Q: The target is a 4'-phosphopantetheinyl transferase domain-containing protein from unclassified Gilvibacter.

Target sequence: MIGNDVVDLTISEFKSEQRFWRYANKMCSASEQAQFGVFEARDISIWRFWSLKEAAFKAAVRLGYAEDFSPSRTQVVLLDNTQSKISLGDLEFLGISELSGDCLYAEVRHCSAALKKVSRRSADNPRAIEYKGCLPYVSMGRDTLYPASLSHHGKYYRLIYWSA

Starting minibinder: GSSFEDFFNSFFFSSFSSFFDVLSGKSPDPKKVDDASTFSRFKWGVKELTKEEFEEFLDFLKKNGLFSKLPKKYKEVIDKRR

A model of the two together, with the target as the first chain:
């Protein structure tokens, strides 16, 4: 299962030092905050944690996790400027972060051995998106639905889907 | 003013930008709206606002004619906070 999240950094600046730390304290543990500024500038780090936590929650909902978002329940360990490990309850994910100009993008996938064989796809153009309940899928027209994750912020849009 | 613009350039607004873009008519394709996790994130975000930030959020919705366009469950979250 997959999840993604995109952040447009041009519309994501904090108004003040106090506002920055208020949100950091609501979202991140002390051990997570100790990683701010290690692999990228501090003000980018907070969005990297946010995007990974959002992406992980979207993936977890597909795995049966309740739709009750709380970023403090998600624990993130950054491994380098790209890779991370994420835990939420008893679920574990591998995360990828990509920074291209002012676009920060996070994508996560479940660590299950069965998911190693699943192909990740991306699309620049909208595909036929269908929802089963609250979960998006890419429709290939017939009876084939691929789990999808969609994210949009500012001028950025990312659609990925998961095919076997 | 500038305070609610700062609010919408903040961390909190990043979670909802596609949602508000569609509601305001800035995006023509509702299928590009973020997935179902948007409502859960909205609940968390509204809960985490200070009283002053919540009033700024309400003023933003009123000024831009967005409150009436909100789905019922989003309105209920806002009304319970009041």
């Amino acid at each position: 299962m997959i999840g993604n999240d995109v952040v447009d950094l041009t519309i994501s600046e904090f108004k003040s030092e106090q506002r920055f730390w208020r949100y950091a304290n609501k979202m991140c543990s002390a051990s997570e905050q100790a990683q701010f500024g290690v692999f990228e500038a501090r003000d980018i780090s907070i969005w990297r944690f946010w995007s990974l936590k959002e992406a992980a929650f979207k993936a977890a909902v597909r795995l049966g996790y309740a739709e009750d978002f709380s970023p403090s329940r998600t624990q993130v360990v950054l491994l380098d400027n790209t890779q991370s490990k994420i835990s939420l309850g008893d679920l574990e994910f591998l995360g990828i972060s990509e920074l291209s100009g002012d676009c920060l993008y996070a994508e996560v996938r479940h660590c299950s051995a069965a998911l190693k064989k699943v192909s990740r796809r991306s699309a620049d153009n909208p595909r036929a998106i269908e929802y089963k309940g609250c979960l998006p899928y890419v429709s290939m027209g017939r009876d084939t639905l691929y789990p999808a994750s969609l994210s949009h912020h500012g001028k950025y849009y990312r659609l990925i889907y998961w095919s076997a | 003013g500038s305070s609610f613009e700062d609010f919408f350039n903040s961390f909190f607004f990043s979670s909802f930008s596609s949602f508000f873009d569609v509601l305001s008519g800035k995006s023509p394709d509702p299928k590009k709206v973020d997935d179902a996790s948007t409502f859960s994130r909205f609940k968390w975000g509204v809960k985490e606002l200070t009283k002053e930030e919540f009033e700024e959020f309400l003023d933003f919705l009123k000024k831009n004619g967005l409150f009436s366009k909100l789905p019922k469950k989003y309105k209920e979250v806002i009304d319970k906070r009041r």

All structures and binding effects here are computed predictions, not measurements.

What does S15Y do in the binder's second helix?

A: Predicted affinity is about the same. The serine hydrogen-bonds to target E54, while tyrosine finds no steady partner, so that bond seems dispensable. The starting sequence remains the working design.

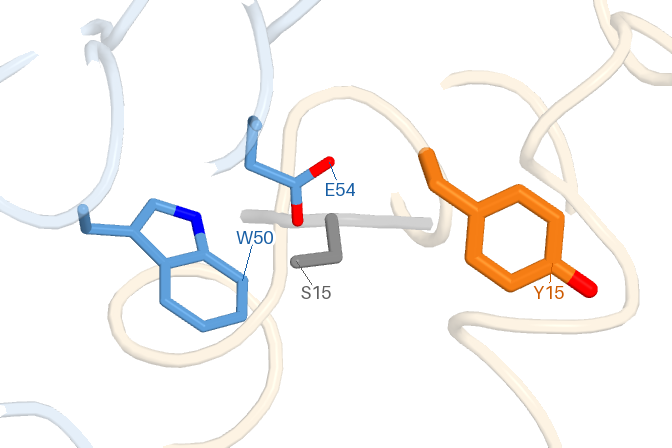
S15Y near target W50 and E54, with the old side chain gray, the new one orange and target residues blue. Each close-up shows one of several predicted models, with close polar atoms joined by dashes; the text follows the consensus of the predictions, so the two can differ.

Q: What about K32I, in the third helix?

A: The modelled interaction gets stronger, and this variant becomes the working design. Lysine lay against target Y157; isoleucine only grazes target Y131, but binder D21 and P28 now reach target H152. The benefit may come from how the surrounding region settles.

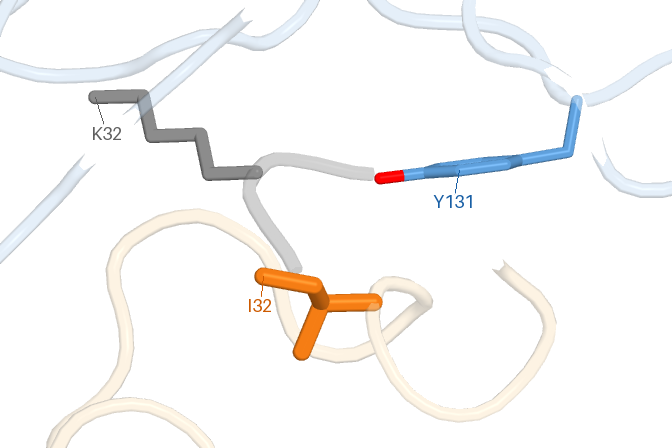
K32I beside target Y131, with the old binder laid onto the new pose.

Q: And S37N+E48I, in the fourth helix?

A: Predicted affinity is lower, so neither is kept. Asparagine retains target F57 but trades K58 for V61. Isoleucine touches target Y23 and K26 but cannot form the glutamate's salt bridge to K26. Either replacement could be responsible.

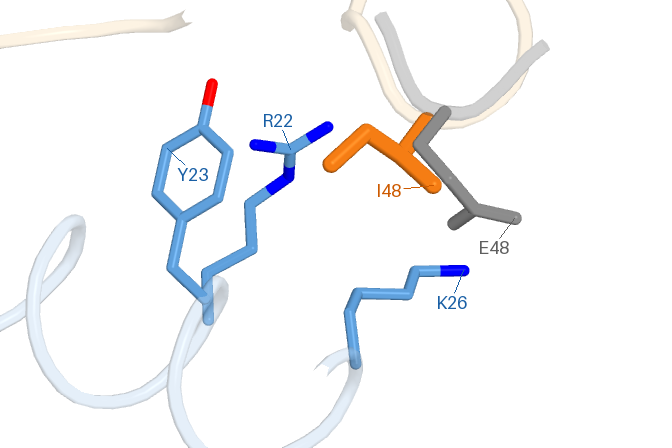
E48I with target R22, Y23 and K26.

Q: How does S37Q fare alone?

A: It weakens the modelled interaction. Glutamine adds target V61 to the serine's contacts with F57 and K58, but neighbouring binder A36 loses its backbone hydrogen bond to target C134. A longer side chain may push the backbones apart.

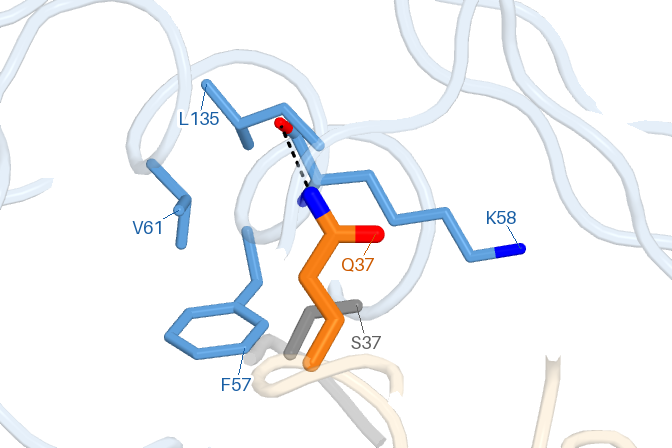
S37Q with target F57, K58, V61 and L135.

Q: What happens with S10E+R41F, in the first and fourth helices?

A: Predicted affinity is higher, and both enter the working design. Where serine made only glancing contacts, glutamate forms a salt bridge with target R19 and a hydrogen bond to the target K15 backbone. Phenylalanine gives up arginine's salt bridge to target E54, but removes a positive charge near target K58 while staying against the target's aromatic F57 and F69. This variant cannot apportion the credit.

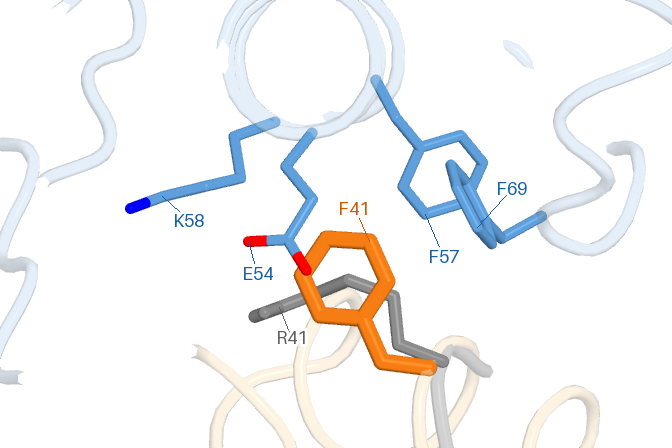
R41F among target E54, F57, K58 and F69.

Q: What about K31V, in the third helix?

A: The modelled interaction gets weaker. The long lysine rests against target Y131, whereas the short valine has no lasting contact. Binder D21 and P28 also lose target H152.

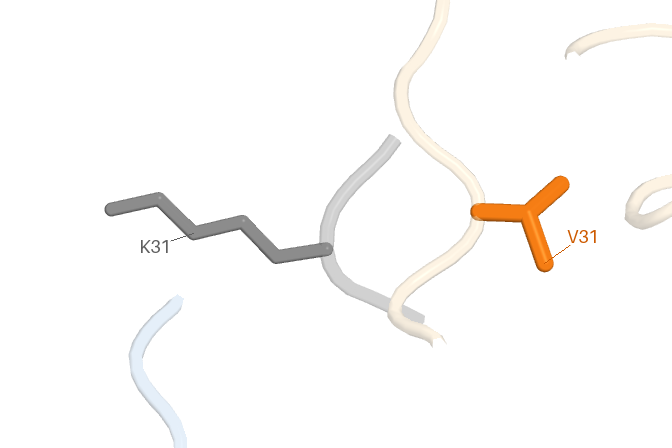
K31V, with the old binder laid onto the new pose and no target residue close enough to draw.

Q: And S37I?

A: Predicted affinity is far lower. Isoleucine keeps target F57 and K58 and adds V61 and C134, yet binder D21 and P28 leave target H152. As with glutamine, extra bulk may shift the binder, so more local contact need not help.

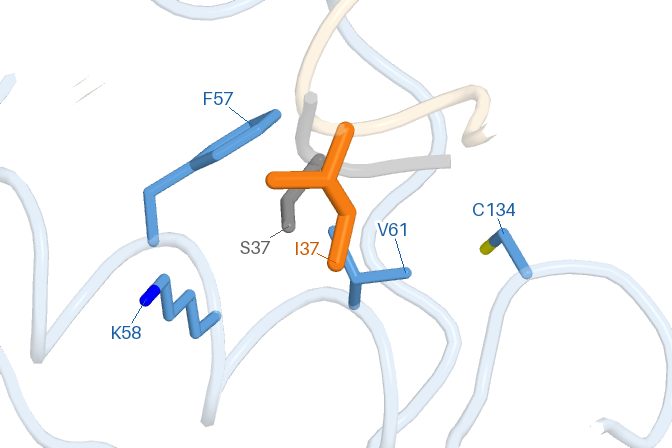
S37I with target F57, K58, V61 and C134.

Q: What does E10A+F41K do?

A: This pair weakens the modelled interaction. Alanine loses the glutamate's links to target K15 and R19, touching F14 and W47 instead. Lysine forms a salt bridge with target E54 but loses F57 and K58. The two effects cannot be separated here.

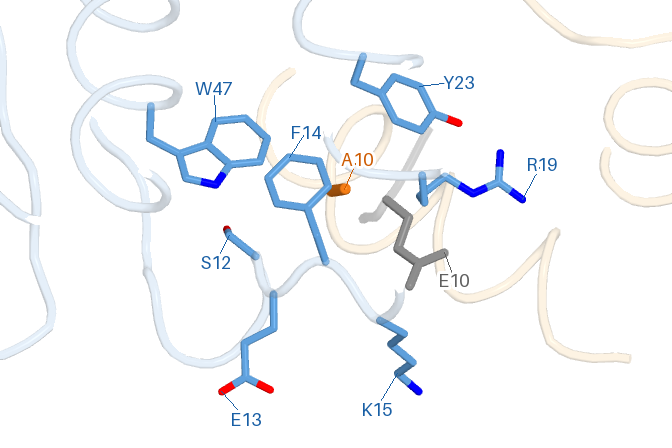
E10A with target F14, K15, R19, Y23 and W47.

Q: How about F13L+D35F, both in binder loops?

A: Predicted affinity comes out lower. Leucine meets the same target residues as phenylalanine did: Y23, M27, W47 and W50. Binder F35 keeps target Y131 and adds P136 and L150, while binder D29 loses its hydrogen bond to Y131. Either the missing ring or the added one could be costly.

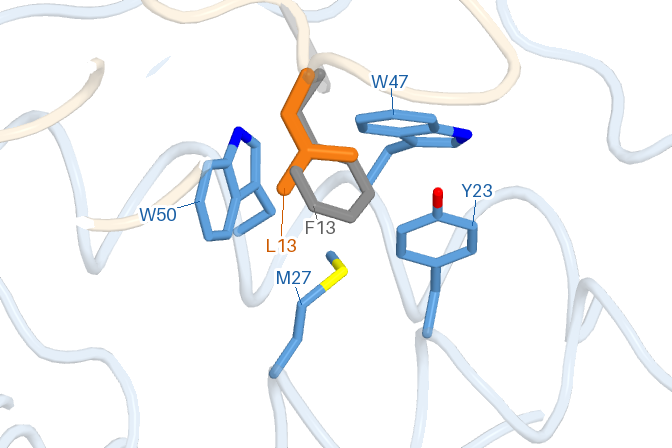
F13L against target Y23, M27, W47 and W50.

Q: What follows from I32S?

A: The modelled interaction is essentially unchanged, and isoleucine stays. Both residues merely brush target Y131. This suggests that the earlier gain came from removing lysine rather than adding a hydrophobic group.

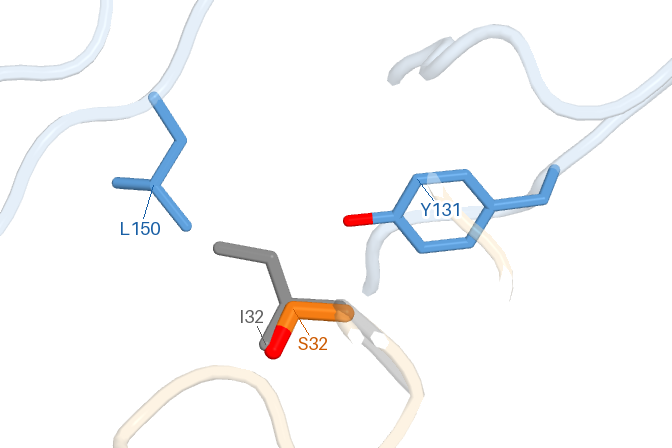
I32S near target Y131 and L150.

Q: And S18N, in the second helix?

A: Predicted affinity holds level, so serine stays. Asparagine turns a faint contact with target H152 into hydrogen bonds to its side chain and backbone. These may only repay the cost of shedding water.

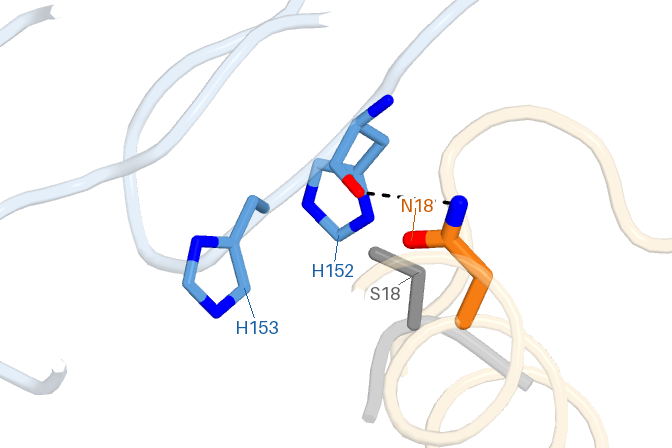
S18N beside target H152 and H153.

Q: What about F11Y+F41H?

A: The modelled interaction becomes weaker. In the first helix, tyrosine loosens the phenylalanine's contacts with target R19 and Y23. Histidine hydrogen-bonds to target E54 and gains W50 but loses K58. Both rings become more polar, and neither can be blamed alone.

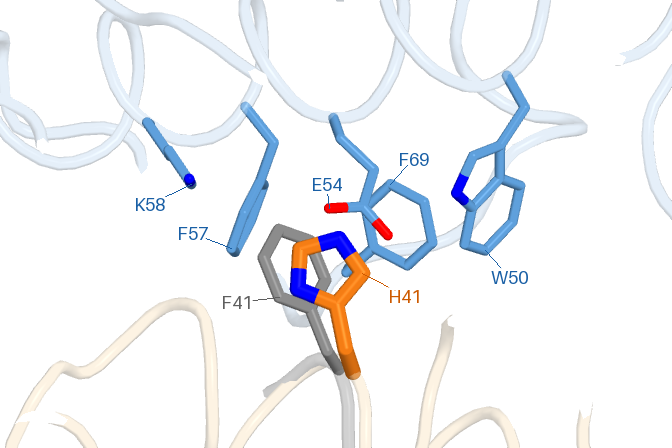
F41H among target W50, E54, F57, K58 and F69.

Q: What does D35A do?

A: There is no clear change in predicted affinity, and aspartate stays. Alanine still touches target Y131, so this loop position appears not to need its charge.

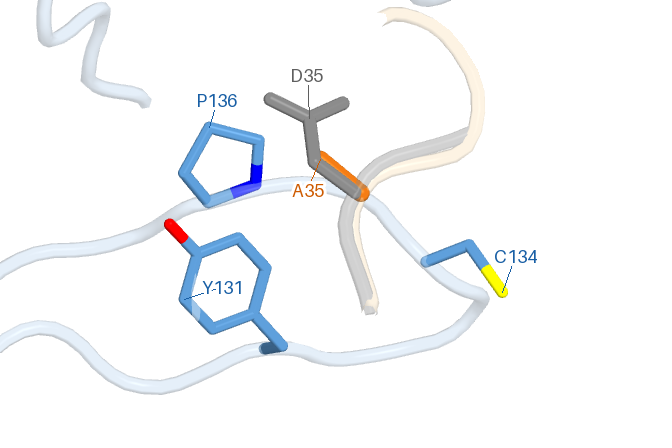
D35A with target Y131, C134 and P136.

Q: And E10Y?

A: The modelled interaction is about as strong as before, so glutamate stays. Tyrosine loses the links to target K15 and R19 and only skims S12 and W47. Binder D6 forms salt bridges with both of those basic residues, which may compensate.

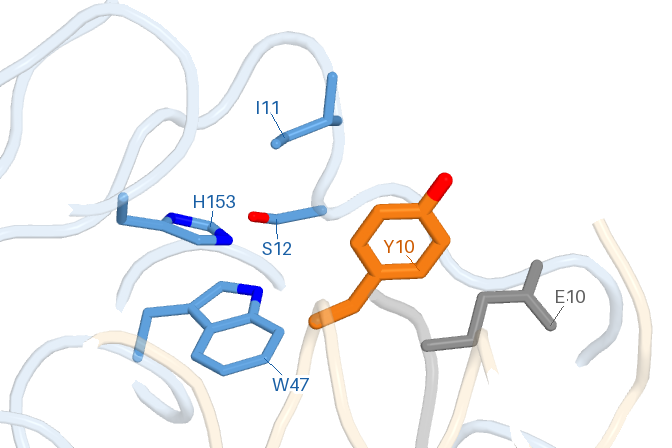
E10Y near target I11, S12, W47 and H153, with the old binder laid onto the new pose.

Q: How does E10A fare alone?

A: Predicted affinity is similar, and the working design is unchanged. Alanine contacts target F14 and Y23 without the glutamate's salt bridge, while binder D6 again pairs with target K15. Binder E10 therefore looks nonessential.

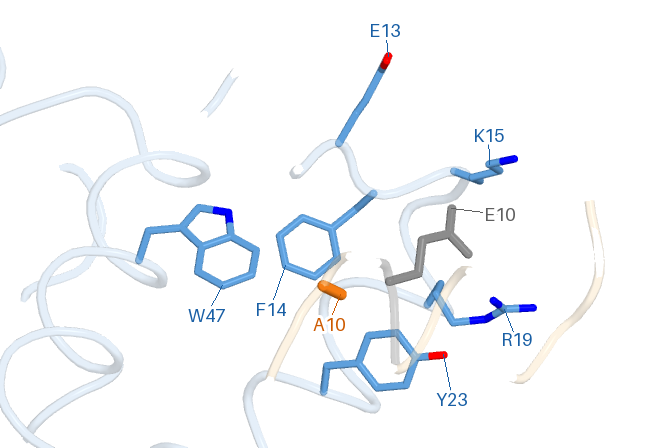
E10A with target E13, F14, K15, R19, Y23 and W47.

Q: And F41K alone?

A: Predicted affinity is lower. Lysine gains a salt bridge to target E54, but loses F57 and puts a positive charge beside target K58. This could account for the E10A+F41K result, and suggests that R41F drove the earlier paired gain.

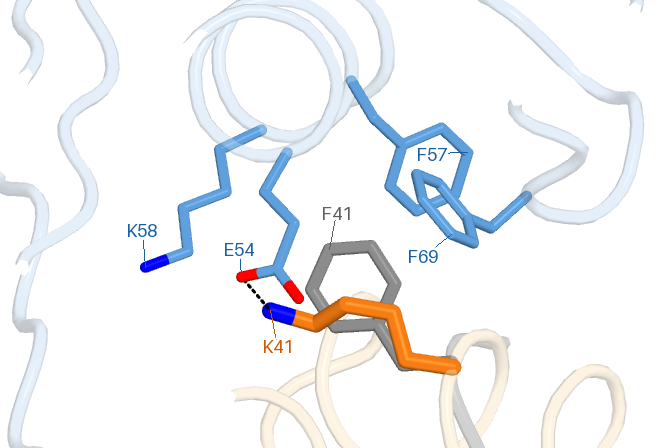
F41K among target E54, F57, K58 and F69.

Q: What does S14K do, in the second helix?

A: The modelled interaction gets stronger, and the replacement is kept. Serine hydrogen-bonded to target D5 and touched H153. Lysine forms salt bridges with target D5 and E54, hydrogen-bonds to the V6 backbone, and runs along V7, W47, W50 and H153. Its long hydrocarbon stem and charged tip seem suited to an acidic site with aromatic walls, even though binder E10 loses its salt bridge to target R19.

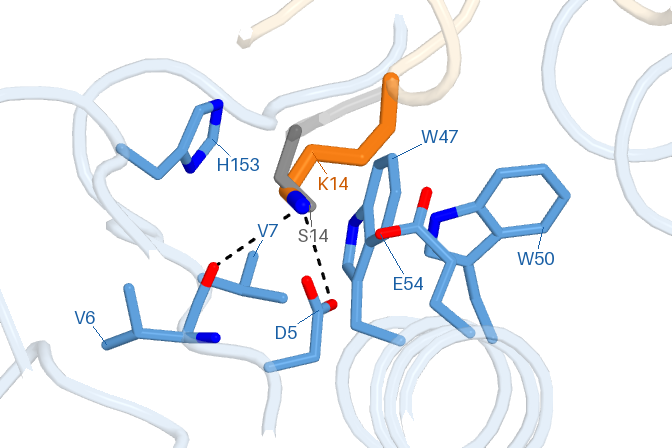
S14K with target D5, V6, V7, W47, W50, E54 and H153.

Q: Which design is best overall?

A: The one carrying S10E+S14K+K32I+R41F. Its predicted affinity is far higher than the starting design's, and its interface is modelled with confidence.

Final sequence: GSSFEDFFNEFFFKSFSSFFDVLSGKSPDPKIVDDASTFSFFKWGVKELTKEEFEEFLDFLKKNGLFSKLPKKYKEVIDKRR

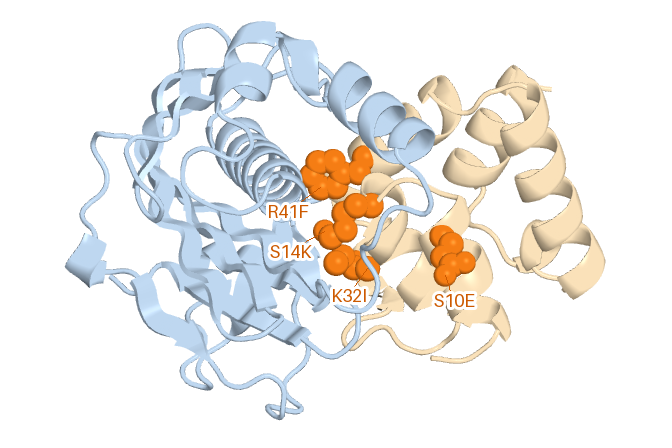
The final complex, with the target pale blue, the binder pale orange and side chains that differ from the start as orange spheres.

Q: What does this target want from a binder?

A: The predictions favor lysine at binder position 14, reaching target D5 and E54, and an uncharged, nonpolar ring at 41, against target F57 and F69. They also favor a small serine at 37 and the long lysine at 31, beside target Y131.

Other contacts carry the modelled interface, though their contributions are not isolated. Binder F13 and W44 meet the target's aromatic surface around Y23 and W50. Binder E48 and E53 supply negative charge to target K26, R19 and R22, and binder A36 pairs its backbone with target C134. Binder positions 10, 15 and 18 tolerate the single replacements tried, and 35 accepts alanine.

The predictions argue against lysine at binder position 32, positive charge at 41 and, above all, bulk at 37, even when it adds contacts.